A binder for this site on the Holliday junction resolvase from Pseudomonadota has several kinds of chemistry to satisfy at once. The edge of a beta strand offers backbone hydrogen bonds, which demand precise geometry. Beside it, greasy side chains lie among acidic ones, so covering the first risks cutting the second off from water.

The target sequence: MSASQRSKGQRGERELFHLLTDHLGVTVTRNLDQVWQGGADSLDIPNWAIEVKRQEALSIASWWAQAQRQAERTGRKPALFYRQSRKPWRVVMDLHHIAPEIFTTAGSLCEMALCDACTVIRESLGGAL

The starting design, a 63-residue minibinder: MKPSERLLELLLEISGASEKNKEKILKFIEEVKKNPEGPAEVVVEKDGDKIVFERLSPEELEQ

Predicted structure:
Amino acid sequence: MSASQRSKGQRGERELFHLLTDHLGVTVTRNLDQVWQGGADSLDIPNWAIEVKRQEALSIASWWAQAQRQAERTGRKPALFYRQSRKPWRVVMDLHHIAPEIFTTAGSLCEMALCDACTVIRESLGGAL
Amino acid sequence: MKPSERLLELLLEISGASEKNKEKILKFIEEVKKNPEGPAEVVVEKDGDKIVFERLSPEELEQ
Repeated sequence: MSASQRSKGQRGERELFHLLTDHLGVTVTRNLDQVWQGGADSLDIPNWAIEVKRQEALSIASWWAQAQRQAERTGRKPALFYRQSRKPWRVVMDLHHIAPEIFTTAGSLCEMALCDACTVIRESLGGAL
Repeated sequence: MKPSERLLELLLEISGASEKNKEKILKFIEEVKKNPEGPAEVVVEKDGDKIVFERLSPEELEQ
């Protein structure tokens, strides 16, 4: 990964965290522990582990596997946020974490717009934010 | 109502503003229940936005 691509990823991450902060009313910041121990990009949203990708070439299955591994480290629900240039943010979630009584195993994914994902997150937290 | 039922209703409302979209999503749910290991995908459109439901293979999940 070039220095230019790393810089774009960091700017994308900051942009996303500001949007999440605005939508959820919770300060969302980078998980500093990931530098030393690995882990999700942010853990500031209760019960959720945030993974962020700012890239042109899509690798949804691979990115999702990473998001799952990071979420498992903290017993949280994974949410994968990705963006391509000049396109809106997209969010991937597992329906197992939304409706486990219907989707009893992992792997049934739902991809949606950022605002819709924030609505799902808010409802999952039951107003605890 | 159970929290999972409320979240599913919310997801259906977000994704299926039309009866056509709701029918597609319900068919996806039925297919997943009928064939838990088989591939499944539904794409619906809402206001120019795309909402995608997709089941990954076991191999993709284990990457």

The binder lays its first helix against target residues including Ile98, Val120 and Glu123, and pairs its second strand with the target's backbone from Gly107 to Glu111. All structures and outcomes here come from computation, and nothing has been measured in a lab. Each trial edits the best binder so far, called the reference, and is compared with it.

Trial 1 makes E60M/Q63F at the binder's tail. Glu60 grazes target Ala61, while Gln63 rests on target Ala61 and Ser62 and hydrogen-bonds through its backbone to target Arg69. The pair is predicted to impair binding severely. Met60 adds nothing new, Phe63 keeps only Ser62, and binder Leu61 loses target Gly107. The tail seems to sit less securely, though either edit could be responsible.

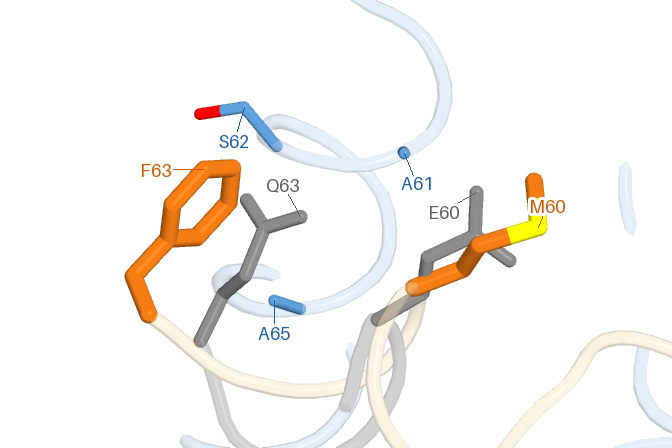
E60M/Q63F beside target Ala61, Ser62 and Ala65, with old side chains in gray, new ones in orange and target residues in blue. Throughout, dashed lines are the polar contacts of just the one model drawn; some don't hold up in repeat predictions, and the text doesn't count them.

Trial 2 moves to the first helix with L7H/L10F. Leu7 lies against target Ile98, Glu123 and Ser124, and Leu10 against target Thr119, Val120 and Glu123. This change is predicted to be strongly deleterious. The variant cannot be placed reliably, so there are no new contacts to read. Two rings a helical turn apart may be hard to fit together, but that says little about either alone.

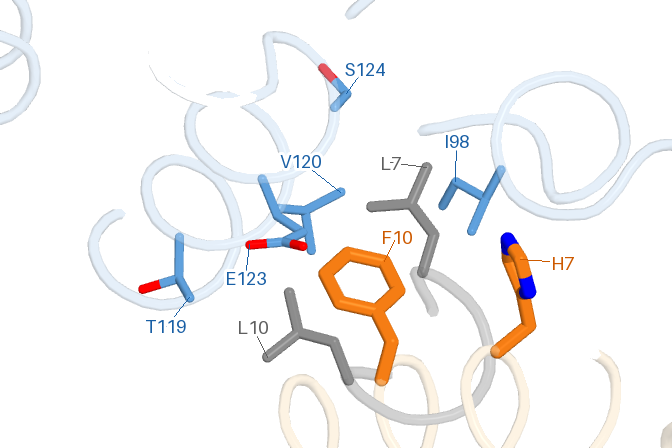
L7H/L10F overlaid on the reference pose, near target Ile98, Val120 and Glu123.

In trial 3, K33E/E54D changes a lysine that brushes target Ile102 and a glutamate whose backbone pairs with target Leu109. Binding is predicted to be greatly impaired, and no dependable arrangement emerges. Aspartate is generally less comfortable in a strand than glutamate, which could weaken the pairing, although the charge reversal at binder position 33 may also matter.

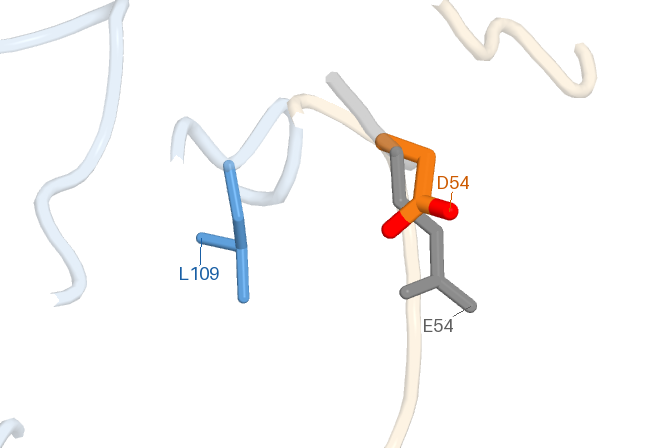
E54D superimposed on the reference pose beside target Leu109.

Trial 4 is V52M/E54D. Val52 and Glu54 form backbone hydrogen bonds with target Glu111 and Leu109, respectively. The prediction is again strongly deleterious, with the binder's placement uncertain. Sharing E54D with the previous trial makes aspartate a suspect, but it is not tested alone, and losing valine's strand-favoring branched shape could contribute.

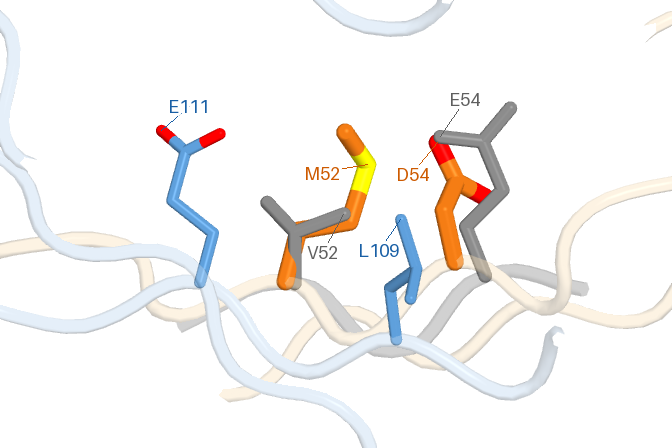
V52M/E54D overlaid on the reference pose, with target Leu109 and Glu111.

Trial 5, I51F/E60N, replaces two lightly engaged residues. Ile51 skims target Arg90, Cys110, Glu111 and Asp116, and Glu60 just reaches target Ala61. The edits are predicted to impair binding. Phe51 now presses on target Met112 and Asp116, and Asn60 on Ala61, but binder Phe28 loses target Phe103. The local gains may come at the expense of fit elsewhere.

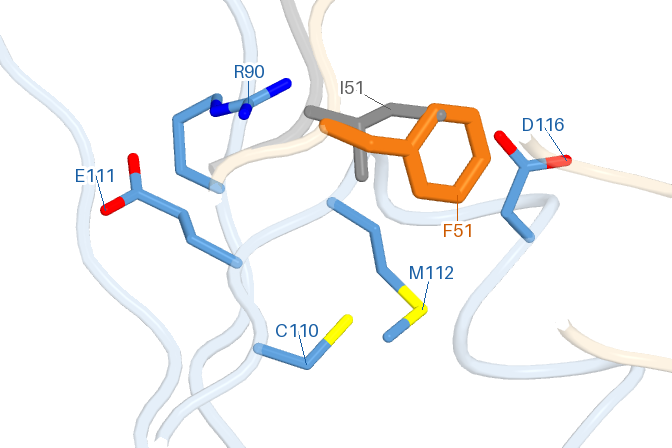
I51F among target Arg90, Met112 and Asp116.

Trial 6 brings S4E/L11I. Ser4 nestles against target Ala99, Pro100 and Glu101, hydrogen-bonding to the last, while Leu11 has glancing contact with target Leu95, Ile98, Cys110 and Met112. The result is predicted to be roughly neutral, and the reference stays. Glu4 gives up serine's contacts and puts a negative charge near Glu101, Ile11 remains lightly engaged, and binder Leu8 loses target Ile102. The contacts do not explain why this costs so little.

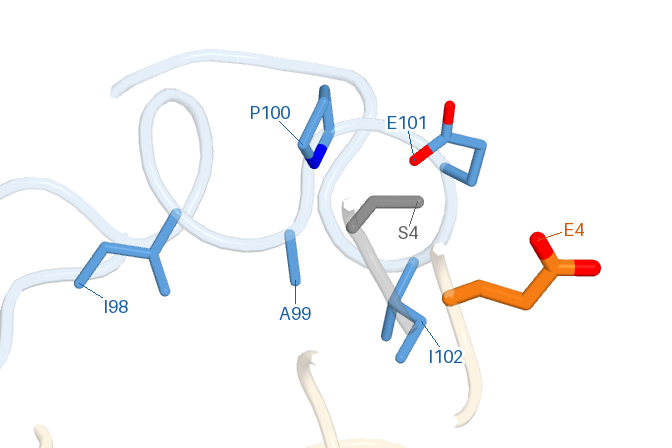
S4E next to target Ala99, Pro100 and Glu101.

In trial 7, I14Y/I51L replaces Ile14, which leans on target Asp116, and Ile51, which skims the target strand. A large impairment of binding is predicted. Without a trustworthy pose the cause is open: tyrosine may be too bulky here, or leucine may support the binder's strand less well.

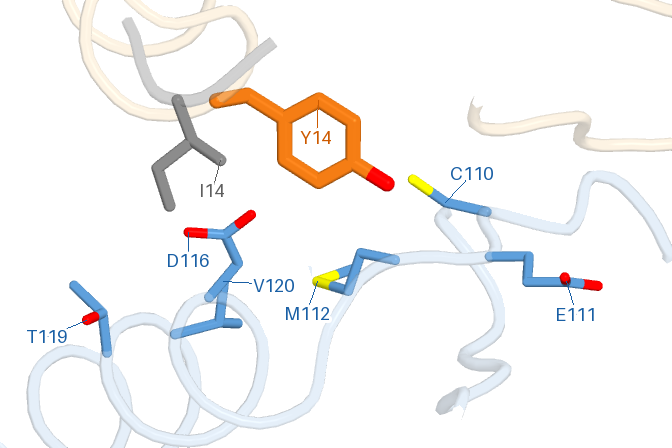
I14Y superimposed on the reference pose, near target Met112, Asp116 and Val120.

Trial 8 combines L10Y/L61F. Leu10 meets target Thr119, Val120 and Glu123, and Leu61 sits against target Gly107. Together they are predicted to be highly deleterious, leaving no clear bound position. Possible causes include burying tyrosine's hydroxyl without a partner and crowding the glycine with a ring.

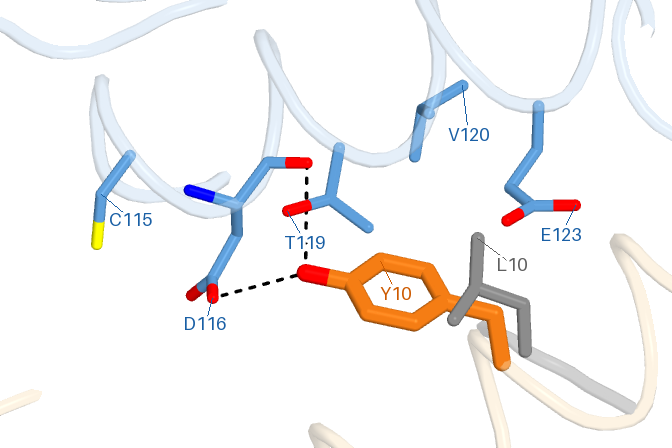
L10Y facing target Thr119, Val120 and Glu123.

Trial 9 is R55P/Q63K. Arg55 contacts target Gly107, and Gln63 holds target Ala61, Ser62 and Arg69. This variant is predicted to impair binding sharply and has no reliable placement. Proline lacks an amide hydrogen and restricts the backbone, so it plausibly distorts the pairing strand. Lys63 could also be repelled by target Arg69.

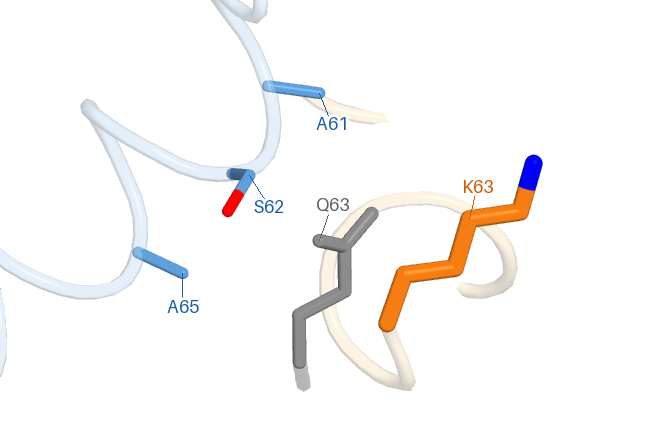
Q63K overlaid on the reference pose, beside target Ala61, Ser62 and Ala65.

Trial 10 introduces K50R/F53R. The Lys50 backbone bonds to target Arg90, and Phe53 covers target Leu95 and Cys110. The predicted effect is severely deleterious, and the pose is too uncertain to interpret. Putting a charge on a nonpolar patch is the likelier problem, since K50R preserves charge, but the two are not separated.

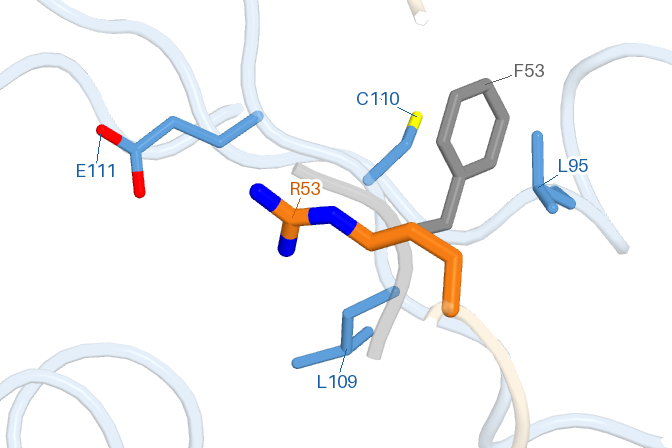
F53R with target Leu95, Leu109, Cys110 and Glu111.

Trial 11, K33R/K50G, revisits the lysine grazing target Ile102 and the one bonded to target Arg90. It is predicted to be deleterious. Yet Arg33 settles onto Ile102, Gly50 keeps the backbone bond, and binder Pro36 and Arg55 gain hydrogen bonds to target Thr105 and Ser108. Glycine's flexibility may outweigh these gains, as may the separation of binder Phe28 from target Phe103, also seen in trial 5.

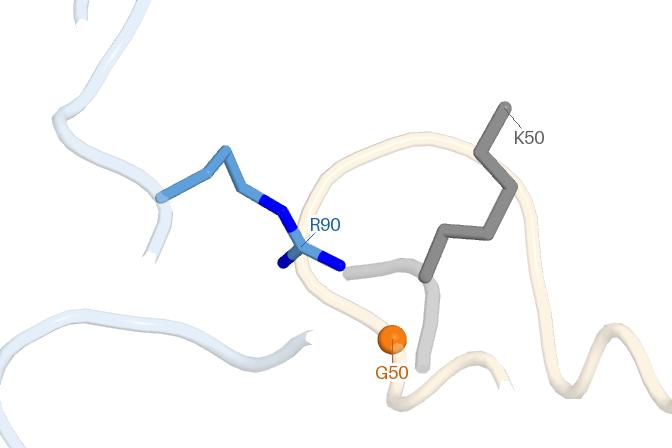
K50G beside target Arg90.

Trial 12 makes L10H/L56F. Leu10 touches target Thr119, Val120 and Glu123, while Leu56 lies on target Leu109 and pairs with the target Gly107 backbone. Predicted binding is heavily impaired. Phe56 keeps those contacts and adds target Ile60, but His10 loses Val120 and binder Gln63 loses target Ser62. A polar ring may suit position 10 poorly, though Phe56 could also disturb the tail.

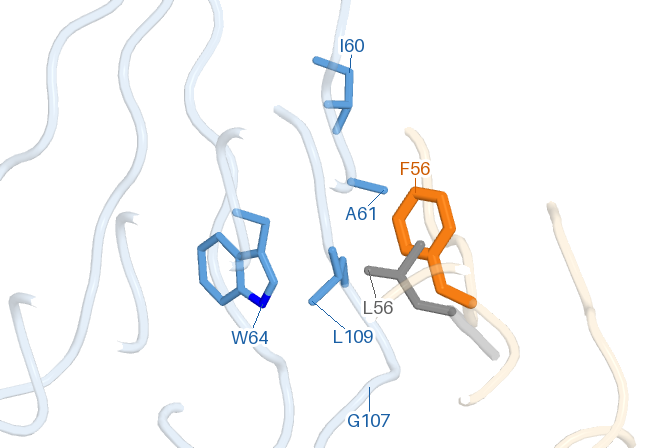
L56F near target Ile60, Trp64, Gly107 and Leu109.

Trial 13 is L7Q/E13R. Leu7 rests on target Ile98, Glu123 and Ser124, and Glu13 has no consistent partner. The pair is predicted to improve binding and becomes the reference. Gln7 shifts to the target's Ala99, Pro100 and Glu101 loop, hydrogen-bonding to the Glu101 backbone, while Arg13 forms a salt bridge with target Glu123.

Neighbors adjust too. Binder Leu10 gains target Ile98 and Leu129 but loses Thr119, binder Leu11 gains target Ala99, and binder Ser4 loses Ala99 and its bond to Glu101. An amide suits exposed backbone and arginine suits an acidic neighbor, so either edit could supply the benefit.

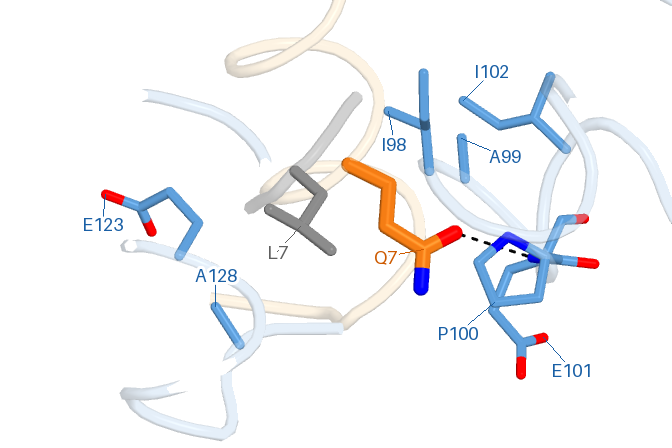
L7Q with target Ile98, Ala99, Pro100 and Glu101.

Trial 14 applies L10A/R13K to this new reference, where Leu10 contacts target Ile98, Glu123 and Leu129 and Arg13 pairs with Glu123. The edits are predicted to be strongly deleterious. Lys13 retains the salt bridge, but Ala10 makes no lasting contact. Binder Ile51 and Arg55 pick up target Met112 and Ser108 without making up the difference. Lost nonpolar bulk at position 10 is the most plausible cause.

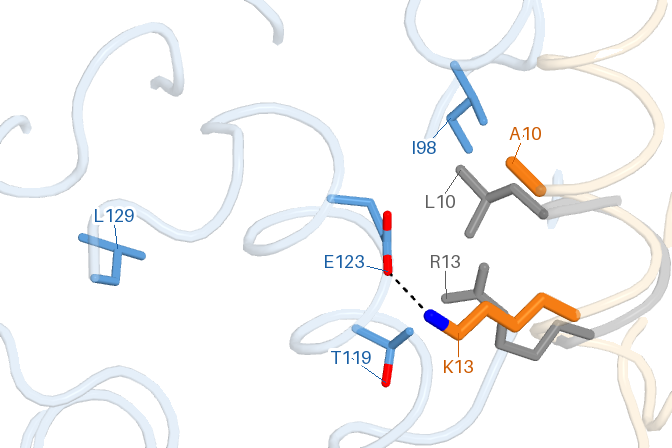
L10A/R13K facing target Ile98, Thr119, Glu123 and Leu129.

In trial 15, V52I/L56I alters residues whose backbones pair with target Glu111 and Gly107, with Leu56 also touching target Leu109. Predicted binding is essentially unchanged, and the edits are not kept. The backbone bonds and the Leu109 contact survive, while Ile52 gains packing against Glu111 and Ile56 loses it against Gly107. Similar aliphatic side chains probably serve because they preserve the pairing.

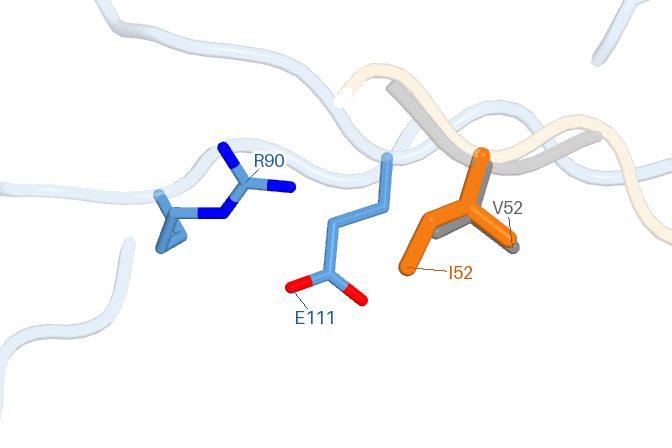
V52I beside target Arg90 and Glu111.

Trial 16 makes L10F/A40H. Leu10 lies among target Ile98, Glu123 and Leu129, while Ala40 has no stable contact with the target. The change is predicted to be beneficial and is carried forward. Phe10 keeps leucine's partners and also reaches target Thr119 and Val120, and binder Arg55 gains packing and a hydrogen bond with target Ser108. Meanwhile binder Arg13 loses its salt bridge, and binder Leu11 and Ile14 lose target Ile98 and Asp116, respectively.

His40 stays unengaged, so the ring's broader coverage is the likely explanation, though Phe10 is not tested alone. The same L10F appears in trial 2 with the opposite outcome, suggesting that the accompanying residues, particularly at position 7, matter.

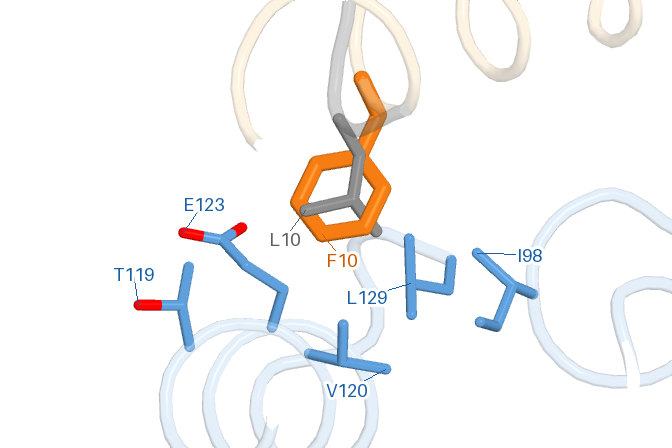
L10F among target Ile98, Thr119, Val120, Glu123 and Leu129.

The best design overall carries L7Q/L10F/E13R/A40H. Its interface is modelled with confidence, and its predicted binding is greatly improved over the start.

Its sequence: MKPSERQLEFLLRISGASEKNKEKILKFIEEVKKNPEGPHEVVVEKDGDKIVFERLSPEELEQ

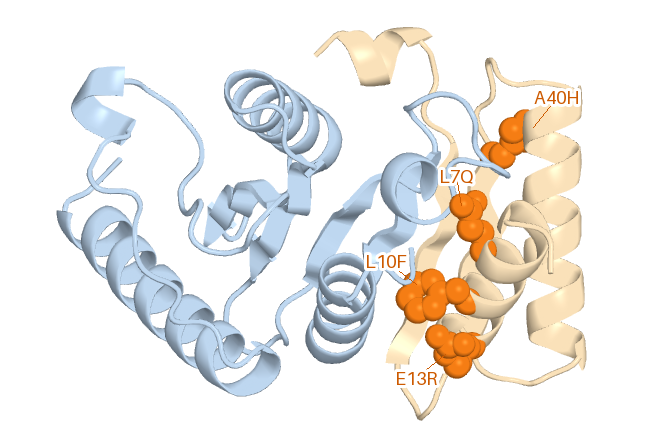
The whole final complex, with the target in pale blue, the binder in pale orange and side chains that differ from the start as orange spheres.

For this target, the predictions favor a large nonpolar side chain at binder position 10, with phenylalanine spanning target Ile98, Val120 and Leu129. Variants carrying alanine, histidine or tyrosine there all fare much worse, though each includes a second edit. At position 7 they favor glutamine, which can bond to the backbone of target Glu101. It arrives together with Arg13, whose salt bridge appears dispensable in the final design.

They also favor an intact binder strand, with positions 52, 54 and 56 pairing with target Glu111, Leu109 and Gly107. Branched aliphatic residues suit 52 and 56, and the best design keeps Phe53 over target Leu95 and Cys110 and Phe28 against target Phe103. The paired edits suggest avoiding proline, glycine or aspartate in place of binder Arg55, Lys50 or Glu54, a charge at 53, and extra local contacts that come at the cost of the Phe28 packing.